The target, the Streptomyces sporulation and cell division protein SsgA, poses a problem of mixed chemistry. At this site, hydrophobic side chains on strands and a short helix lie beside charged residues and exposed backbone. A nanobody must cover the nonpolar surface without leaving polar groups buried and unpaired.

Target sequence: MSPVTLEQPTGARLIADDDQELAVTVTLRYSSGDPFAVQLLFPAWISLDGKKVTWTFARALLEEGLDTPAGMGNVHIRPYGPAHTAVEFHSAEGMAMIRFDSVALHHFLRRTYRVTEPGREALGPSLDRGLASLLDGA

Starting nanobody: EVQLVESGGGLVQPGGSLTLSCAASGSSISGYAMAWYRQAPGKKRELVAGINTAGDSPYADSVKGRFTISRDNAKNSVYLQMNSLRAEDTAVYYCAVFNLVTFRSSHWGQGTLVTVSS

Backbone model:
């Protein structure tokens, strides 16, 4: 019973001082082993010491944020003009912003829905326990 | 508190090269990400290049392949090697501490002027 994992390397823009932009490739990741969540994986240079940086948040937050401003805890997502979406990470030090093409995020979400349908995320743990013993794991 | 002083600017012909230096004092820069910015007259300050403690270095599209950022922690310094200079590279160049949590910069130096002209 191995989880299915999707990855989608996606071009994005890191928004710095004075609205200056740096191109960054962010890998969007989803796993059936953590079906409520999505991850953004950043390149090594974004961390102080070159170690991987990952932002994790609810898949439902991403879907909502594509249409209307949405936030939960440290992560806020909102439309950013007609073709872009901003993903913000809030901390005690301030807020970081990454801008994506909305089409790329919609495409990623549709791919995740083929792995785990919205509203069926919880069935896996309960159903999986029962089915795994009968069907030799899924 | 870290203080940054840029140097190495000057007048250069198109196609030429310059090396800018950013000398830090007051504190070590070895634990910080650093950045170079530039500001041409009448334009917004532009992020040119960054560098983390491992030496990984992103560049703005406008300078990629022509500029190289580097650091020497033993000399408490950051450098910007500028090659194949163009008139559009004319600007005051600033060094700063770059915050990777917020993507904002601080502890700006006074700047060093680079003029690219025939």
């Amino acid at each position: 019973m191995s989880p299915v994992t999707l990855e989608q390397p996606t071009g994005a823009r890191l928004i710095a001082d004075d609205d200056q932009e740096l191109a960054v490739t962010v890998t969007l990741r989803y796993s059936s082993g953590d079906p409520f969540a999505v991850q953004l994986l950043f390149p090594a240079w974004i961390s102080l010491d070159g170690k991987k940086v990952t932002w994790t948040f609810a898949r439902a937050l991403l879907e909502e944020g594509l249409d209307t401003p949405a936030g939960m805890g440290n992560v806020h997502i909102r439309p950013y003009g007609p073709a872009h979406t901003a993903v913000e990470f809030h901390s005690a030090e301030g807020m970081a912003m990454i801008r994506f093409d909305s089409v790329a995020l919609h495409h990623f979400l549709r791919r995740t829905y083929r792995v785990t349908e919205p509203g069926r995320e919880a069935l896996g743990p309960s159903l999986d326990r029962g089915l795994a013993s009968l069907l030799d794991g899924a | 508190e870290v203080q940054l002083v840029e140097s190495g600017g000057g007048l250069v012909q198109p196609g030429g090269s310059l090396t800018l230096s950013c000398a830090a004092s007051g504190s070590s820069i070895s634990g910080y990400a650093m950045a170079w910015y530039r500001q041409a007259p009448g334009k917004k300050r532009e992020l040119v290049a960054g560098i983390n403690t491992a030496g990984d270095s992103p560049y703005a599209d406008s300078v990629k392949g022509r500029f190289t950022i580097s650091r020497d922690n033993a000399k408490n310094s950051v450098y910007l090697q500028m090659n194949s200079l163009r008139a559009e590279d004319t600007a005051v160049y600033y060094c700063a501490v770059f915050n990777l949590v917020t993507f904002r910069s601080s502890h700006w130096g006074q700047g060093t002027l680079v003029t690219v002209s025939s």

All structures and outcomes here are computed predictions rather than measurements. Residues are numbered sequentially along each chain, without an antibody numbering scheme.

## Mutant 1: L100P/F103L

Suppose L100P/F103L were present. Would the nanobody become a poorer binder?

Prediction: No, a better one.

In CDR3, P100 contacts target W45 and I46, whereas leucine reaches I46, S47 and L48. L103 keeps target L14 and A16 but trades I46 and A96 for L22. Binder R104 and S105 lose target D17. Proline may steady the loop while the smaller L103 fits the strands better, but their contributions cannot be separated. Both mutations are carried forward.

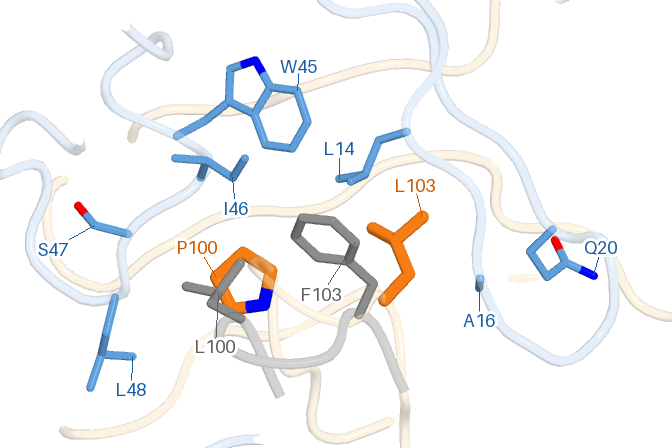
L100P/F103L, with old side chains gray, new ones orange and target residues, including L14, A16, W45 and I46, blue. In every panel, a dashed line is a polar contact in that particular model; some don't hold up in repeat predictions, and the text doesn't count them.

## Mutant 2: Y59R/L103P

Does Y59R/L103P leave affinity intact?

Prediction: No, it drops sharply.

The complex cannot be modelled reliably. Before mutation, Y59 in CDR2 only grazes target L22, while L103 lies against L14, A16 and L22. Proline may sacrifice that contact and distort CDR3, though arginine could also contribute. Neither is kept.

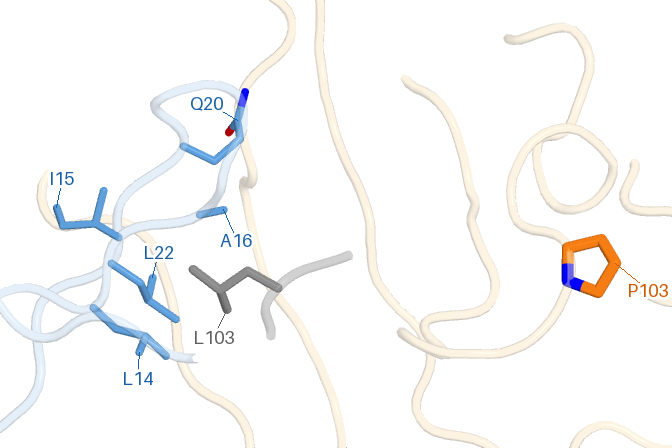
L103P, overlaid on the earlier design's pose, near target L14, A16 and L22.

## Mutant 3: A54T/D56M

If you tried A54T/D56M, what would you anticipate for binding?

Prediction: A steep decline.

In CDR2, A54 skims the target's L48–G50 loop and D56 rests against A44 and W45. Larger side chains may crowd this region, but the mutant's placement is too uncertain to tell. Both mutations are dropped.

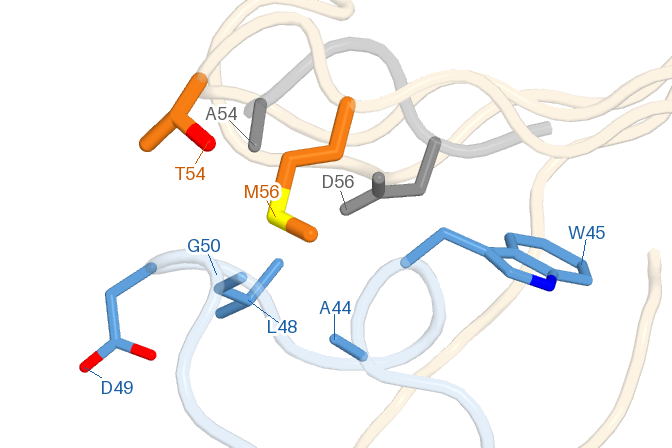
A54T/D56M beside target A44, W45 and L48–G50.

## Mutant 4: T53I/P100L

Does T53I/P100L weaken binding?

Prediction: Yes, severely.

T53 in CDR2 normally lies against target L48 and hydrogen-bonds to its backbone. Isoleucine removes the threonine hydroxyl, while P100L removes the proline facing target W45 and I46. Either loss could explain why no dependable binding mode emerges. The best design so far stands.

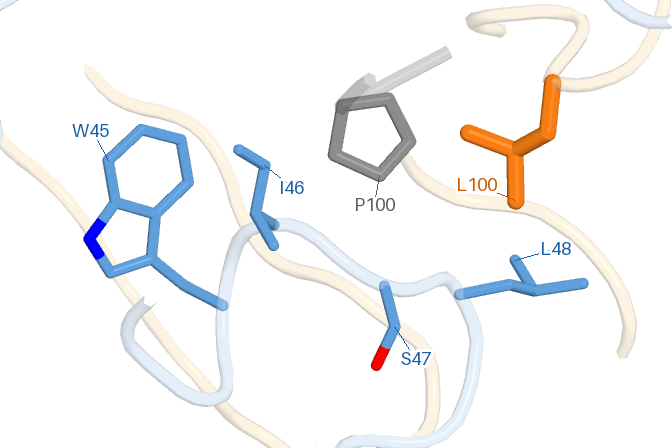
P100L, superimposed on the earlier design's pose, near target W45–L48.

## Mutant 5: D56N/S57A

What's the binding verdict on D56N/S57A?

Prediction: Favorable, with stronger binding.

The contacts do not explain the gain: binder position 56 still meets target A44 and W45, and 57 still only brushes W45. A neutral amide may be cheaper to shield from water than a carboxylate, although S57A could also help. Both mutations join the best design so far.

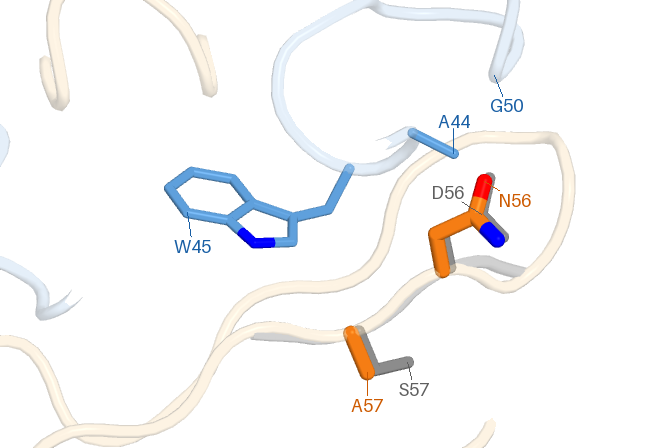
D56N/S57A beside target A44, W45 and G50.

## Mutant 6: N56D/L103F

Does N56D/L103F do anything to binding at all?

Prediction: Yes, it weakens it greatly.

D56 returns a charge beside target A44 and W45. F103 keeps target L14 but leaves A16, Q20 and E21 for A96 and M97. Although CDR3 gains other contacts, the framework loses K44's salt bridge to target D19 and the backbone hydrogen bonds from R45 and L47 to target Q20. This suggests a costly shift in how the nanobody sits. Neither reversion is kept.

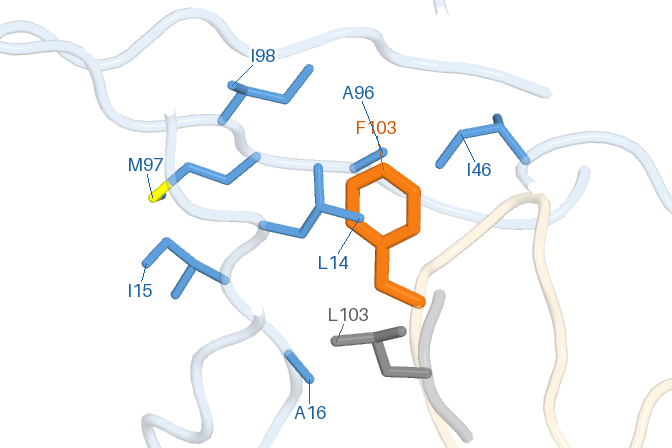
L103F among target L14, A16, A96 and M97.

## Mutant 7: Y32T/T102V

Suppose the nanobody carried Y32T/T102V. Would it bind more poorly?

Prediction: No, about as well as before.

Both positions remain peripheral. Residue 32 in CDR1 grazes target L48 either way, and residue 102 in CDR3 stays near target A16 while exchanging a faint contact with E93 for one with M95. Valine's resemblance to threonine in shape may make it tolerable. The best design so far is unchanged.

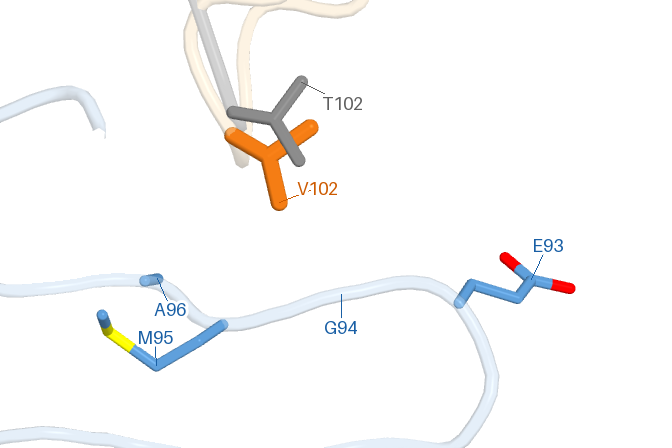
T102V beside target E93–A96.

## Mutant 8: L103W

Does affinity stay intact with L103W?

Prediction: No, it falls a long way.

Tryptophan keeps target L14 but abandons A16, Q20 and E21 to reach F42, I46, W55 and A96. Meanwhile, binder P100 moves from target I46 to S47 and L48. The large ring appears to displace CDR3, so finding more hydrophobic neighbors need not mean a better fit. L103 stays.

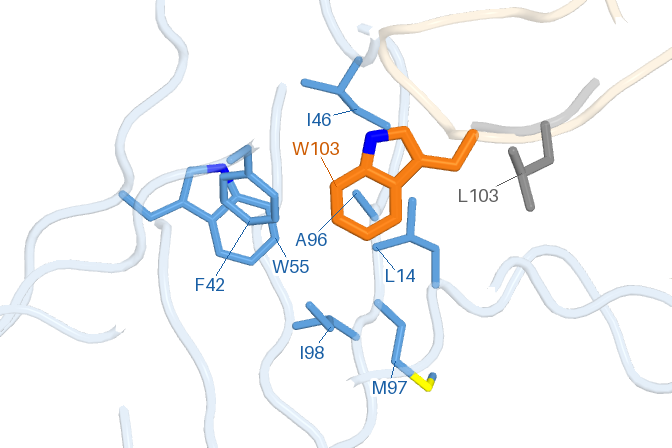
L103W among target L14, F42, I46, W55 and A96.

## Mutant 9: A33D/N56M

What would you expect for binding if you tried A33D/N56M?

Prediction: A large decline.

The modelled complex is unreliable, so the cause is uncertain. A33D puts a charge in CDR1 near hydrophobic target L48, and N56M replaces a compact amide with a longer chain at target A44 and W45. Either could fit poorly, and both are discarded.

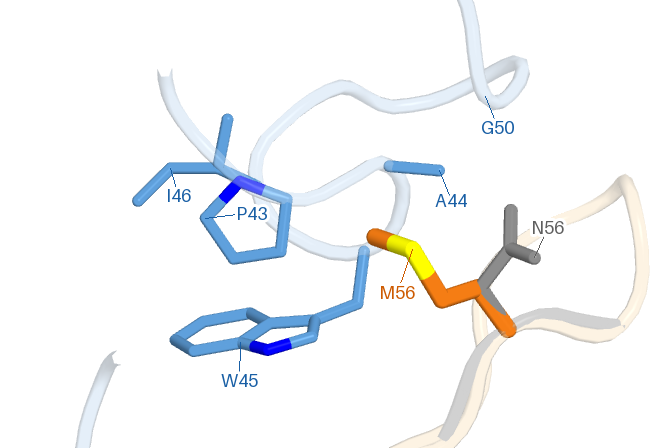
N56M, overlaid on the earlier design's pose, near target A44 and W45.

## Mutant 10: N56Y/L103H

Is binding weakened by N56Y/L103H?

Prediction: Yes, greatly.

Tyrosine adds bulk where N56 meets target A44 and W45, and histidine brings a polar ring to where L103 meets target L14 and A16. Both are plausible mismatches, but there is no trustworthy structure to check. Neither is retained.

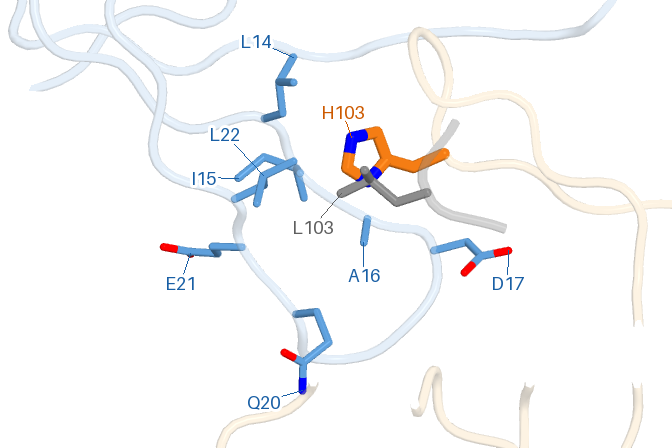
L103H near target L14, A16, Q20 and E21.

## Mutant 11: T53Y/N56Y

What's the verdict on T53Y/N56Y?

Prediction: Unfavorable, with much weaker binding.

The mutant finds no convincing placement. Two large rings may crowd CDR2 away from target A44, W45 and L48, breaking the hydrogen bonds that T53 provides. The binder keeps T53 and N56.

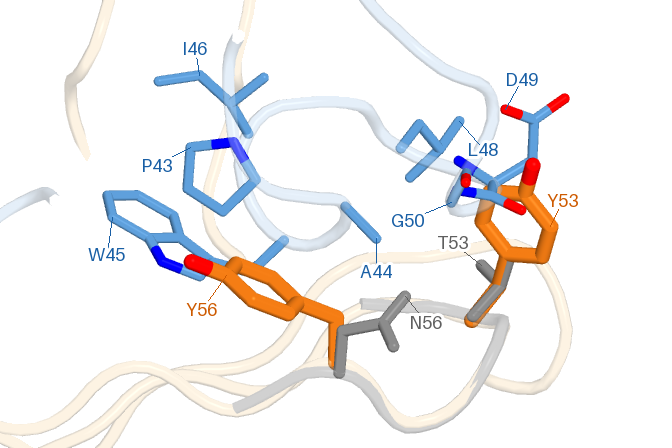
T53Y/N56Y, superimposed on the earlier design's pose, near target A44, W45 and L48.

## Mutant 12: A33S/T53S

Does A33S/T53S affect binding at all?

Prediction: Yes, it weakens it severely.

Both binder positions neighbor target L48. S53 retains a hydroxyl but lacks threonine's methyl group, and S33 adds polarity. That leucine may need more nonpolar surroundings, though the new contacts cannot be assigned reliably. Both mutations are dropped.

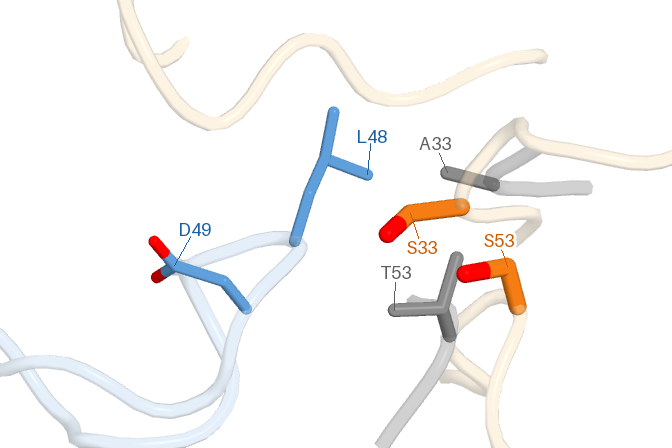
A33S/T53S beside target L48 and D49.

## Mutant 13: Y32N/P58E

Suppose Y32N/P58E were introduced. Would the binder be poorer?

Prediction: Yes, much poorer.

Binder residue 32 still skims target L48. In CDR2, P58 spans target L22 and W45, whereas glutamate keeps only W45. Binder T102 gains target E93, but K44 loses its salt bridge to target D19 and L103 loses Q20. A flexible, charged residue probably suits this nonpolar patch less than proline does. Neither mutation is kept.

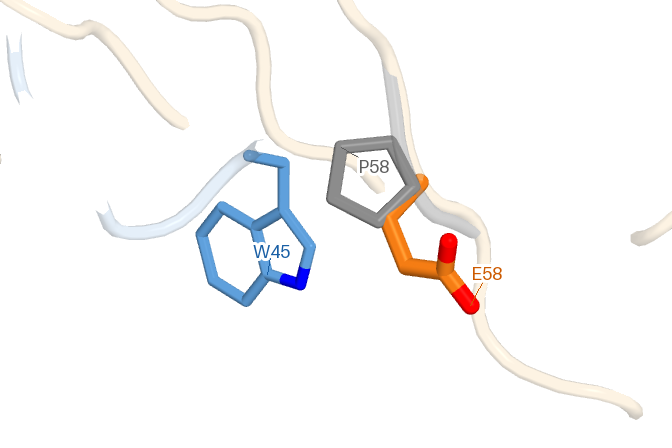
P58E beside target W45, with the old binder overlaid on the new pose.

## Mutant 14: F98W

Does F98W leave affinity as it is?

Prediction: No, affinity increases.

F98 in CDR3 makes no consistent contact with the target, whereas tryptophan reaches L22 and W45. Its larger ring appears to fill unused space between strand and helix. F98W is carried forward.

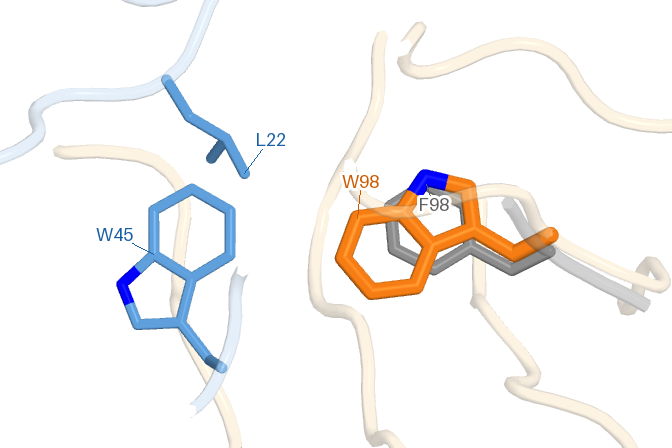
F98W beside target L22 and W45.

## Mutant 15: S28T/L103F

If you tried S28T/L103F, how would you expect binding to change?

Prediction: It declines.

Residue 28 in CDR1 has no lasting target contact in either form. F103 adds target Q20 and L22 to leucine's L14, A16 and E21, but binder W98 loses L22 and V101 loses I46. Phenylalanine seems to gain contacts at its neighbors' expense. The best design so far stands.

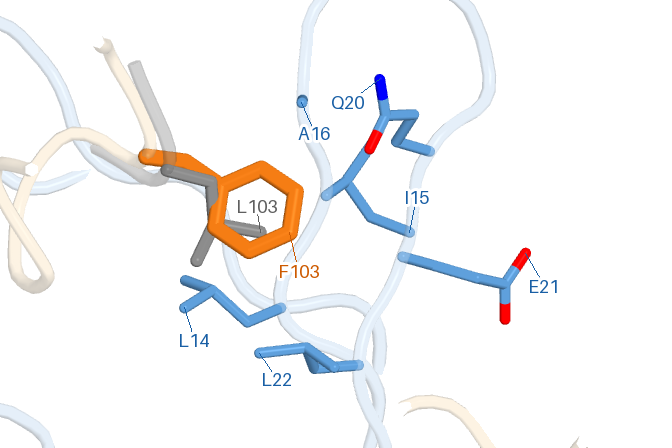
L103F among target L14, A16 and Q20–L22.

## Mutant 16: T102L

Does T102L weaken binding?

Prediction: Yes, drastically.

T102 only brushes target A16, E93 and M95, yet this mutation alone leaves the complex without a reliable model. Such light contacts do not explain the loss. Since valine is tolerated in mutant 7, the loop may need a compact, beta-branched residue here. T102 stays.

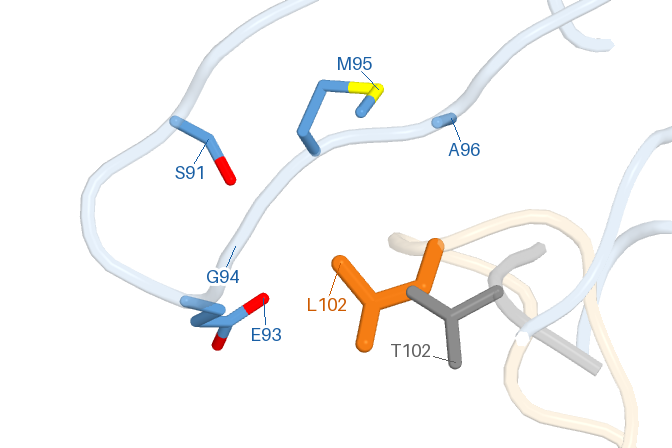
T102L near target S91 and E93–A96.

## The final design

The best design overall is mutant 14, which carries D56N/S57A/F98W/L100P/F103L. It is predicted to bind far better than the starting nanobody, with a confidently modelled interface.

Final sequence: EVQLVESGGGLVQPGGSLTLSCAASGSSISGYAMAWYRQAPGKKRELVAGINTAGNAPYADSVKGRFTISRDNAKNSVYLQMNSLRAEDTAVYYCAVWNPVTLRSSHWGQGTLVTVSS

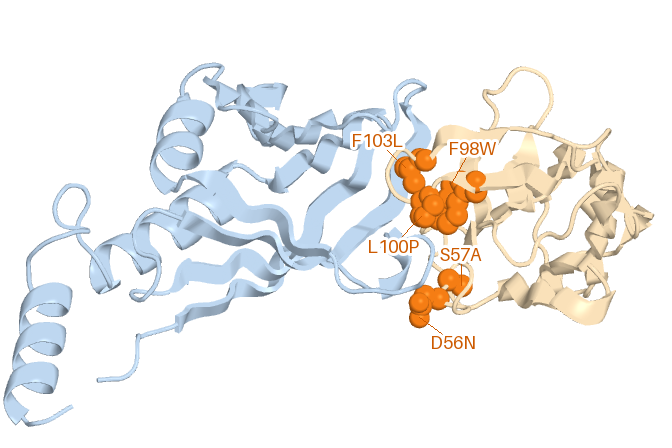
The final complex, with the target pale blue, the binder pale orange and side chains that differ from the start as orange spheres.

## What SsgA wants from a binder

The predictions favor a closely fitted hydrophobic center. Binder P58 and W98 share target L22 and W45, P100 and V101 cover target I46, and L103 meets target L14 and A16. Size depends on position: tryptophan helps at 98, while leucine is favored over aromatic rings at 103.

In CDR2, they favor compact, neutral polar residues. N52 and T53 hydrogen-bond to the target backbone at A44, S47 and L48, and N56 rests against the helix. Elsewhere, binder K44, D61 and R104 form salt bridges with target D19, R13 and D17, respectively, and the framework backbone holds target Q20.

The predictions argue against leucine at 102 and, less certainly because the mutations come in pairs, against replacing T53, enlarging residue 56, or placing acids at 33, 56 or 58. They favor new contacts that leave the rest of the interface in place.